The target was the catalytic subunit of molybdopterin synthase from Verrucomicrobiota, an enzyme of molybdenum cofactor biosynthesis. Its site combined a helical face with neighbouring strands and loops.

Target sequence: METEIIFTDGPIVPPPQTRALRETGAVVEFHGVVRATEGDAQLAGLFYETYEPMARREFGRILAELDARHSPQAVRIVHRLGFVAVGEASLYVRVEAKHRGAALAFCGALIDRMKQDVPIWKIARRSPAAD

Starting binder, a 68-residue miniprotein: EDLVDIIYEALKDGGKYFEPVLESAINWVKRFGKKEKERLKILLEQLKKSNKKAASDEEFKELLELLQ

The predicted pose of the binder on its target:
């Protein structure tokens, strides 16, 4: 499985397609978008922070486990750091696999595992004077 | 890279990652194997002796107790 993990301070730009897709039957793309509400709070956005060596170590562990189960061909992860306004993407994931079952299962499991185990810290920035 | 060493270096540096890395380590302690807990305990006991901020930090004390 080819792997790319990018942390960026600016708007997410999906990485260009560099693989020839001759034996790839499915491509799954996921965009994690910041919502206006989280629990009862009204938000202007979220501030994301991470300690990259620790985050990359945990991504490596998770990706190795999921590769053993689903065997996708490639995964690209882009996570934005800093302030991400409501309506903007904080996360991009692209999974390439031979068949849709592997691509969908890998992508869903990866997002669940990274939210559970990868130390990317988010701090709510509330809307002032929200109606 | 070894997760125990990554945690130790962040706590030793005492910079902006001290508190969030410490909080992550506390949340993960149940996932650590016996060897990882032992190594981290040894490293953090050394840090406690050499670093006044760490020695007096309540979450640092909590992590040490969880590693017992």
């Amino acid at each position: 499985m080819e792997t790319e993990i990018i942390f960026t301070d600016g708007p997410i730009v999906p990485p260009p397609q560099t693989r020839a897709l001759r034996e790839t039957g499915a491509v799954v793309e996921f965009h994690g978008v910041v919502r206006a509400t989280e629990g009862d709070a009204q938000l202007a956005g979220l501030f994301y922070e991470t300690y990259e060596p620790m985050a990359r170590r945990e991504f490596g562990r998770i990706l190795a486990e999921l590769d053993a189960r689903h065997s996708p061909q490639a995964v690209r992860i882009v996570h934005r750091l800093g302030f991400v306004a409501v309506g903007e993407a904080s996360l991009y994931v692209r999974v390439e696999a031979k068949h849709r079952g592997a691509a969908l299962a890998f992508c869903g499991a990866l997002i669940d595992r990274m939210k559970q185990d990868v130390p990317i810290w988010k701090i709510a920035r509330r809307s002032p004077a929200a109606d | 890279e070894d997760l125990v060493d990554i945690i130790y270096e962040a706590l030793k540096d005492g910079g902006k990652y001290f508190e969030p890395v410490l909080e992550s380590a506390i949340n993960w302690v149940k996932r650590f194997g016996k060897k990882e807990k032992e190594r981290l305990k040894i490293l953090l006991e050394q840090l406690k002796k050499s670093n006044k901020k760490a020695a007096s930090d309540e979450e640092f004390k909590e992590l040490l107790e969880l590693l017992q």

On the target, the helical face presented Pro53 and Met54 beside the charged Arg57, Glu58 and Arg61, while a loop supplied Tyr51 and a strand Trp121. The binder met this surface with two helices. All structures and outcomes here were computed, not measured. Each mutant carried substitutions in the binder and was compared with the incumbent, the best design up to that point.

## Mutant 1: Val21 and Arg31

This mutant had leucine in place of Val21 and asparagine in place of Arg31. The valine had touched the target's Tyr51 and Met54, and the arginine had formed a salt bridge with its Glu58. The variant was predicted to be a far weaker binder than the incumbent and was discarded. It could not be placed reliably on the target, and either substitution could have been responsible.

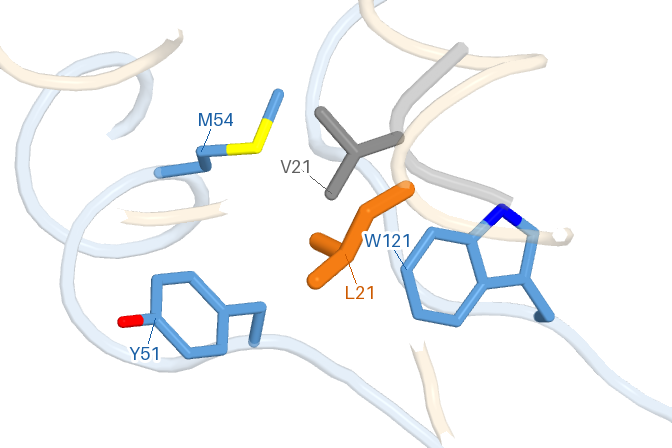
Leucine (orange) in place of Val21 (gray), with the target's Tyr51, Met54 and Trp121 in blue. Dashes in these pictures mark polar contacts in a single prediction; the discussion ignores those that don't recur across predictions.

## Mutant 2: Pro20 and Val21

Tryptophan went in place of both Pro20, which had rested on the target's Trp121, and Val21, which had met its Tyr51 and Met54. Predicted binding was much weaker. No dependable complex emerged, perhaps because two bulky rings could not fit where compact side chains had been.

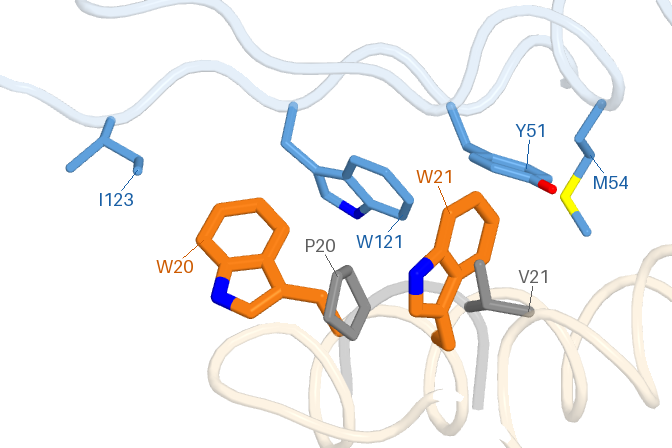
Tryptophans in place of Pro20 and Val21, with the target's Tyr51, Met54, Trp121 and Ile123.

## Mutant 3: Arg31

Alanine in place of Arg31 removed the positive charge paired with the target's Glu58. The computed verdict was strongly detrimental, and the binding mode became uncertain. Although the arginine had sat near the like charge of the target's Arg61, its salt bridge apparently outweighed any repulsion.

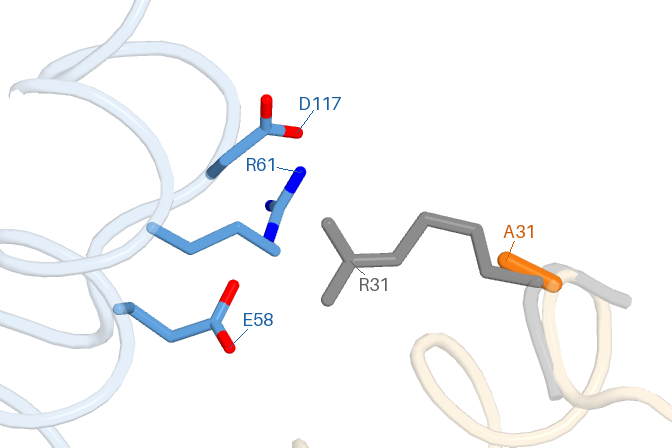
Alanine in place of Arg31, overlaid on the incumbent's pose, with the target's Glu58, Arg61 and Asp117.

## Mutant 4: Ala10 and Arg31

Arginine went in place of Ala10, which had touched the target's Tyr51, and phenylalanine in place of Arg31, the partner of its Glu58. The modelled grip loosened greatly, leaving no trustworthy arrangement to inspect. Losing the salt bridge might have sufficed, so little could be learned about position 10.

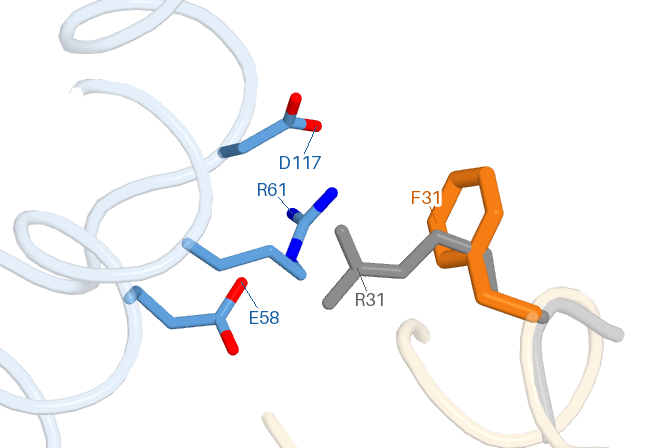
Phenylalanine in place of Arg31, overlaid on the incumbent's pose, with the target's Glu58, Arg61 and Asp117.

## Mutant 5: Ala10

Glycine in place of Ala10 deleted the methyl group lying against the target's Tyr51. This mutant was a weaker predicted binder than the incumbent, with no settled placement. Glycine offers less packing surface and tends to destabilize helices, and either effect could have mattered in this sequence.

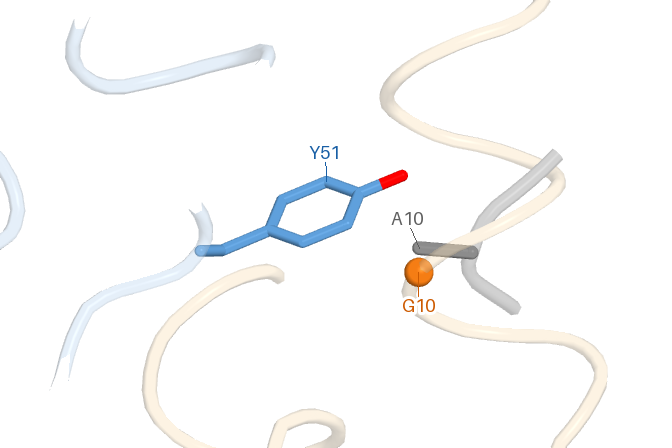
Glycine in place of Ala10, with the target's Tyr51.

## Mutant 6: Arg31

Lysine in place of Arg31 kept a positive charge at the position facing the target's Glu58. Binding was predicted to be far weaker, and the geometry of the complex was unresolved. Charge alone seemed insufficient: arginine's longer reach and its flat tip, able to donate several hydrogen bonds, probably suited the glutamate better.

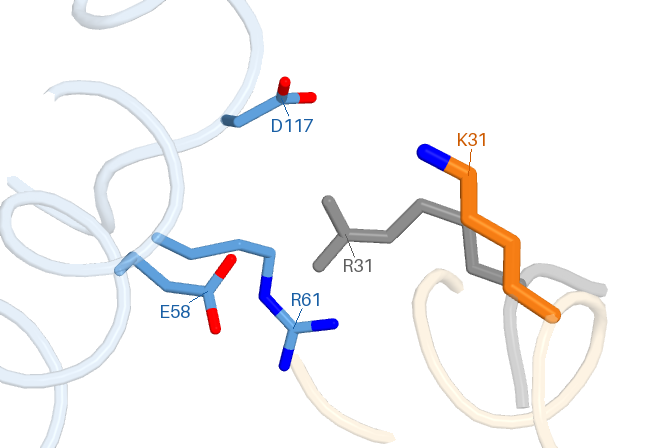
Lysine in place of Arg31, with the target's Glu58, Arg61 and Asp117.

## Mutant 7: Ile6

Valine went in place of Ile6, which had nestled among the target's Tyr51, Pro53, Met54 and Arg57. The prediction judged this highly detrimental and offered no reliable structure. Valine is only one carbon smaller, which suggested that this patch needed isoleucine's full bulk.

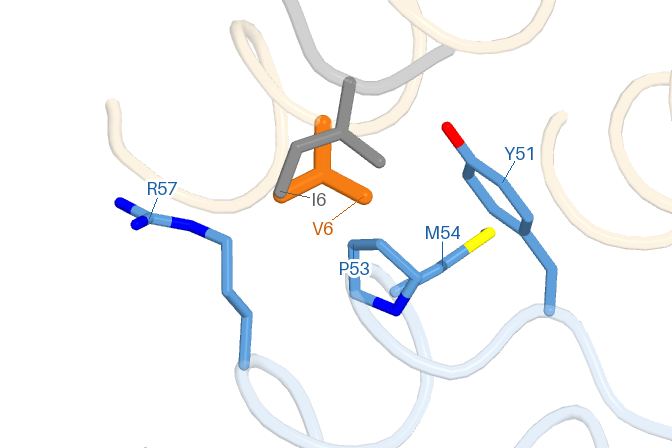
Valine in place of Ile6, with the target's Tyr51, Pro53, Met54 and Arg57.

## Mutant 8: Ile6

Lysine in place of Ile6 brought a long, charged side chain to the same patch. The predicted grip loosened sharply, and the binder found no definite seat. Burying a charge against nonpolar groups, close to the target's positive Arg57, was likely costly.

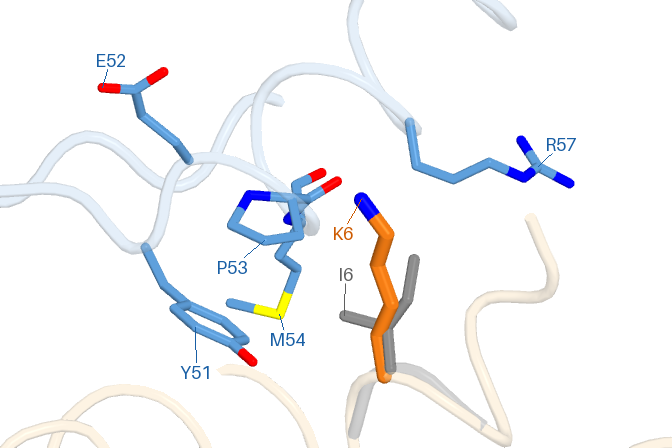
Lysine in place of Ile6, overlaid on the incumbent's pose, with the target's Tyr51, Glu52, Pro53, Met54 and Arg57.

## Mutant 9: Leu3

Phenylalanine went in place of Leu3, which had leaned on the target's Arg57. The mutant was predicted to bind far more weakly, so the starting design remained the incumbent. The new contacts could not be read with confidence, but a rigid ring may have fitted less easily than leucine.

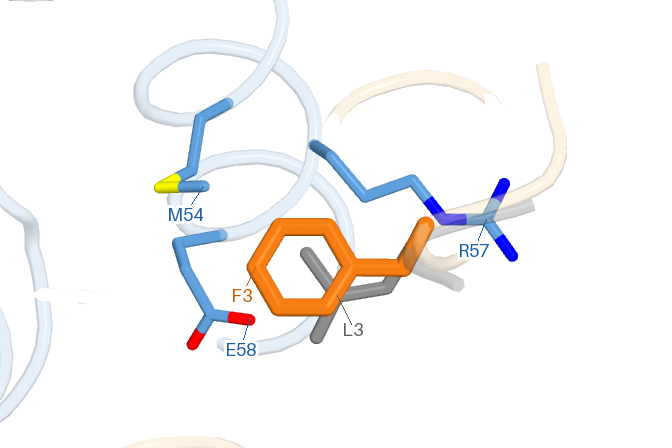
Phenylalanine in place of Leu3, with the target's Met54, Arg57 and Glu58.

## Mutant 10: Trp28

Tyrosine went in place of Trp28, whose rings had covered the target's Met54, Glu58 and Pro119. Predicted binding was stronger, and this mutant became the incumbent. Tyrosine gave up the proline contact, kept the other two and added a hydrogen bond to the backbone of the target's Asp117. A smaller ring tipped with a hydroxyl plausibly suited a spot where nonpolar surface bordered exposed backbone.

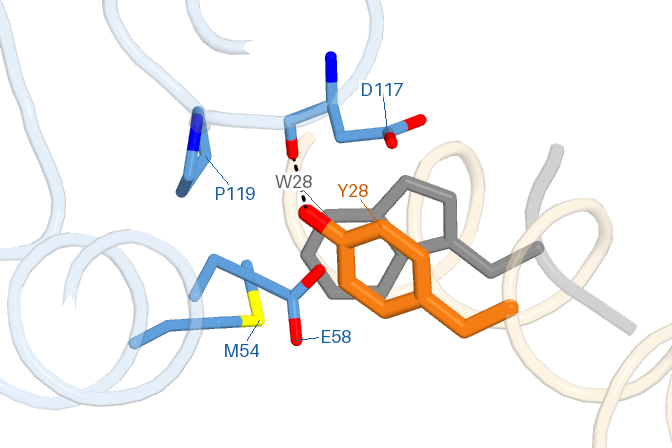
Tyrosine in place of Trp28, with the target's Met54, Glu58, Asp117 and Pro119.

## Mutant 11: Glu1 and Leu3

Serine went in place of Glu1, whose backbone had hydrogen-bonded to the target's Arg57, and phenylalanine in place of Leu3, which in the new incumbent touched both that arginine and the target's Met54. The computed verdict was detrimental.

Ser1 made no lasting contact, whereas Phe3 kept leucine's partners and also reached the target's Glu58. The binder's Asp2 gained a salt bridge to Arg57. These additions apparently did not repay the lost hydrogen bond or the cost of accommodating the ring.

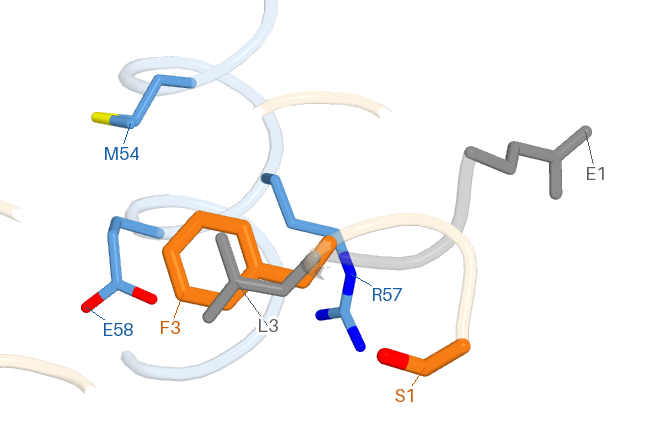
Serine in place of Glu1 and phenylalanine in place of Leu3, with the target's Met54, Arg57 and Glu58.

## Mutant 12: Tyr17 and Val21

This mutant had leucine in place of Tyr17 and isoleucine in place of Val21. On the target, the tyrosine had touched Tyr51 and Trp121 and hydrogen-bonded to the backbone of Thr50, while the valine had touched Tyr51 and Met54. The variant was a stronger predicted binder, and both substitutions were carried forward with Tyr28.

Leu17 lay against the target's Glu49 and Trp121, and Ile21 against its Tyr51 and Trp121. The Thr50 bond disappeared, as did the contact of the binder's Ile6 with Tyr51. The aliphatic pair may have fitted the target's rings better, though neither substitution could be credited alone.

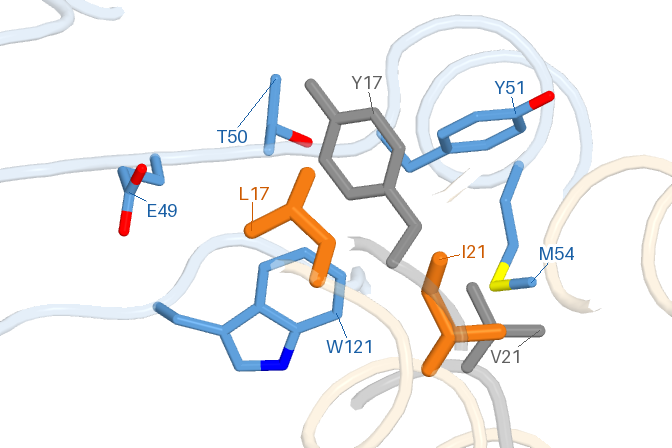
Leucine in place of Tyr17 and isoleucine in place of Val21, with the target's Glu49, Thr50, Tyr51, Met54 and Trp121.

## Mutant 13: Asp2 and Leu3

Alanine went in place of Asp2, which had no stable target partner, and isoleucine in place of Leu3, which had rested on the target's Arg57. Computed binding was much weaker, with no credible placement. Isoleucine branches nearer the backbone and may have packed poorly, or the aspartate may have stabilized the start of the first helix.

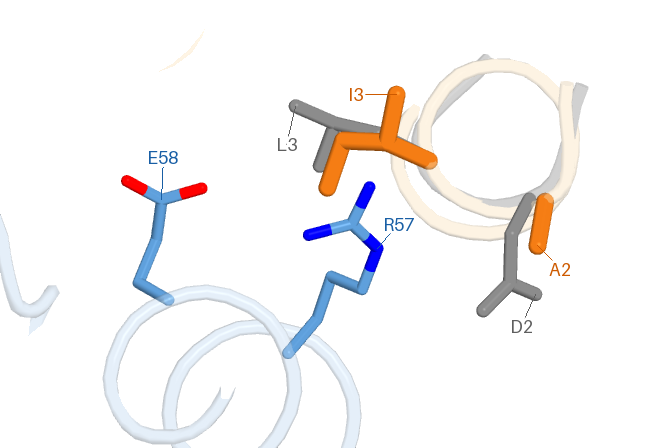
Alanine in place of Asp2 and isoleucine in place of Leu3, overlaid on the incumbent's pose, with the target's Arg57 and Glu58.

## Mutant 14: Pro20 and Asn27

Glutamine went in place of Pro20, a neighbour of the target's Trp121, and lysine in place of Asn27, which had made no persistent contact. The predicted effect was about neutral, and the incumbent stayed. Gln20 still touched the tryptophan, and Lys27 hydrogen-bonded to the backbone of the target's Gln116. That bond may have been worth little, or may have offset a loss at position 20.

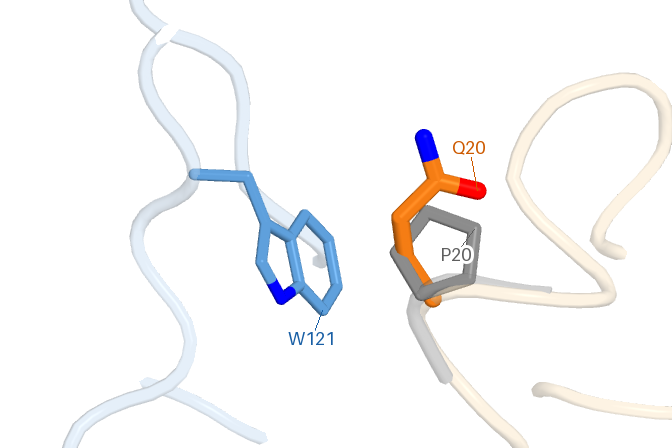
Glutamine in place of Pro20, with the target's Trp121.

## Mutant 15: Asp2 and Leu3

Lysine in place of Asp2 reversed a charge with no regular target partner, and alanine in place of Leu3 shortened the side chain on the target's Arg57. The modelled grip loosened drastically, and the binder's position became doubtful. Lost packing was one plausible cause, and a positive charge at the start of a helix, generally unfavorable, was another.

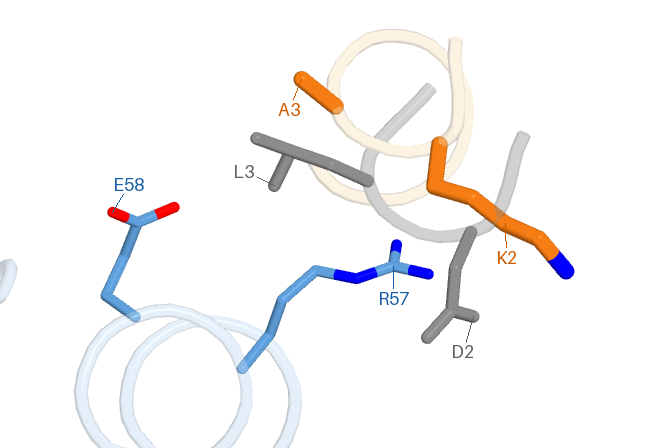
Lysine in place of Asp2 and alanine in place of Leu3, with the target's Arg57 and Glu58.

## Mutant 16: Pro20

Asparagine went in place of Pro20, against the target's Trp121. This mutant was predicted to be a weaker binder than the incumbent. Asn20 kept the contact, the binder's Ile21 gained one with the target's Met54, and the binder's Arg31 stopped packing against the target's Arg61. These shifts did not clearly explain the loss, although proline's nonpolar ring may have matched the tryptophan better than a short amide.

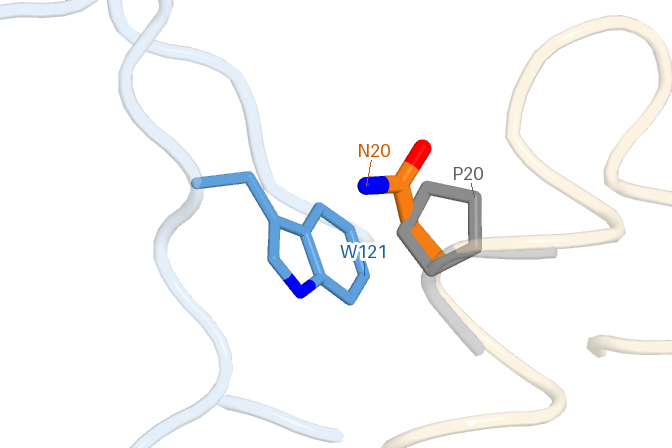
Asparagine in place of Pro20, with the target's Trp121.

## Mutant 17: Lys16 and Asn27

Tyrosine went in place of Lys16, which had formed a salt bridge with the target's Glu49, and methionine in place of the unengaged Asn27. Predicted binding was about the same, so neither was kept. Tyr16 lay against the glutamate and hydrogen-bonded to it, while Met27 touched the target's Asp117. Together, the new contacts may have roughly balanced the lost salt bridge.

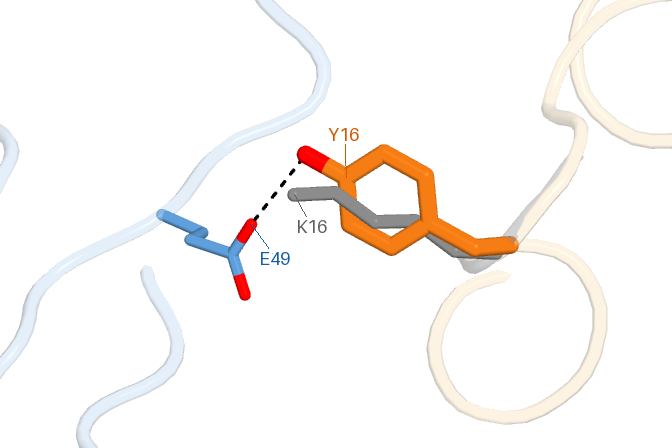
Tyrosine in place of Lys16, with the target's Glu49.

## Mutant 18: Ala10

Glycine in place of Ala10 again removed the methyl group touching the target's Tyr51, now in a binder carrying Leu17, Ile21 and Tyr28. The computed verdict was beneficial, and the mutant became the incumbent.

The backbones of the binder's Gly10 and Ile6 both hydrogen-bonded to Tyr51. Ile6 also regained its packing against that ring, and Ile21 reached the target's Met54. Removing the methyl probably let the tyrosine approach the helix backbone. The same substitution had hurt the starting design, so its value depended on the intervening changes, possibly on room freed by replacing Tyr17.

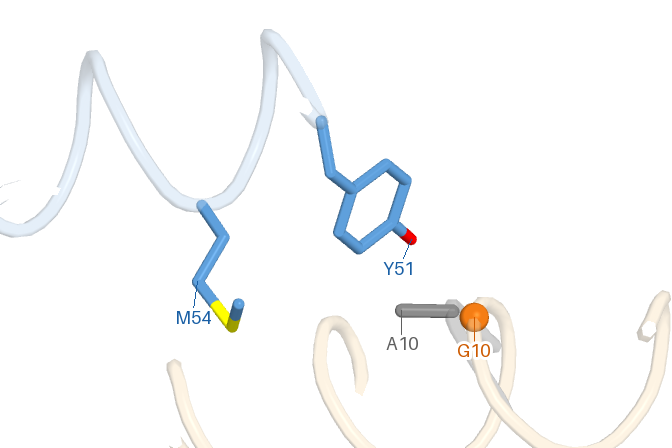
Glycine in place of Ala10, with the target's Tyr51 and Met54.

## Mutant 19: Glu1 and Gly14

Glutamine went in place of Glu1, whose backbone had bonded to the target's Arg57, and glutamate in place of Gly14, a loop residue with no consistent target contact. The predicted grip loosened greatly. Gln1 kept the backbone bond and Glu14 found no steady partner, so the contacts did not explain the result. The loop may have needed glycine's flexibility, or the moved charge may have mattered.

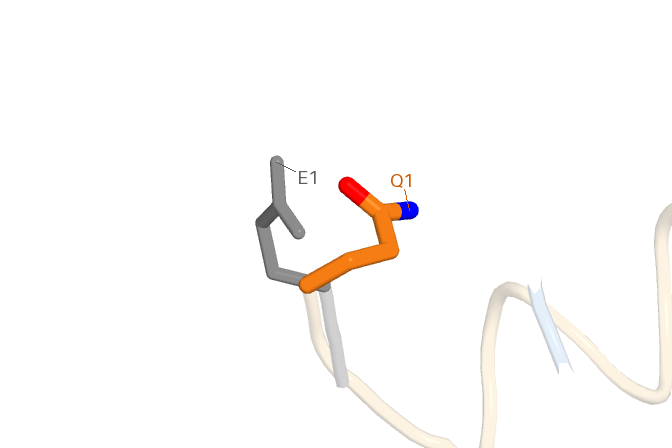
Glutamine in place of Glu1.

## The resulting design

The best design overall was mutant 18, with glycine in place of Ala10, leucine in place of Tyr17, isoleucine in place of Val21 and tyrosine in place of Trp28. It was predicted to bind far better than the start, through a confidently modelled interface.

Final sequence: EDLVDIIYEGLKDGGKLFEPILESAINYVKRFGKKEKERLKILLEQLKKSNKKAASDEEFKELLELLQ

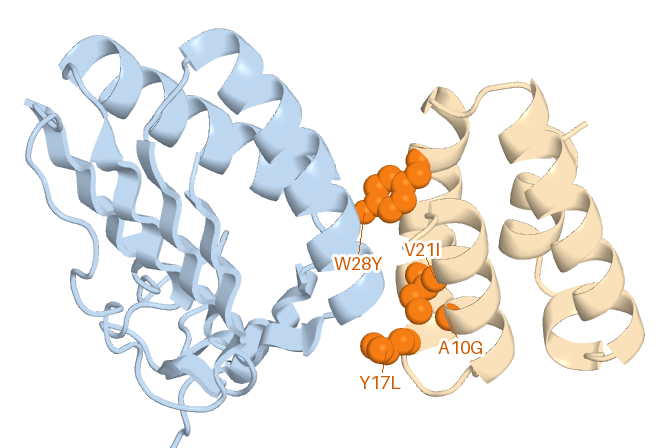
The final complex, with the target pale blue, the binder pale orange and the side chains that differ from the start as orange spheres.

On the first helix, the predictions favored isoleucine at position 6, spanning the target's Tyr51, Pro53, Met54 and Arg57, and leucine at position 3 against Arg57, which also bonded to the backbone of the binder's Glu1. Glycine at position 10 offered backbone to Tyr51, but helped only after the second helix had changed.

On the second helix, they favored nonpolar side chains of moderate size at positions 17, 20 and 21, together covering the target's Tyr51, Met54 and Trp121. Tyrosine at position 28 combined packing with a hydrogen bond to the backbone of the target's Asp117. Salt bridges flanked this core: the binder's Arg31, paired with Glu58, tolerated no replacement tried, whereas its Lys16, paired with Glu49, appeared more negotiable.

The predictions disfavored shrinking or charging position 6, replacing Arg31, putting asparagine at position 20 and crowding positions 20 and 21 with tryptophans. Every mutant that altered the binder's first three residues also fared worse, though most carried two substitutions.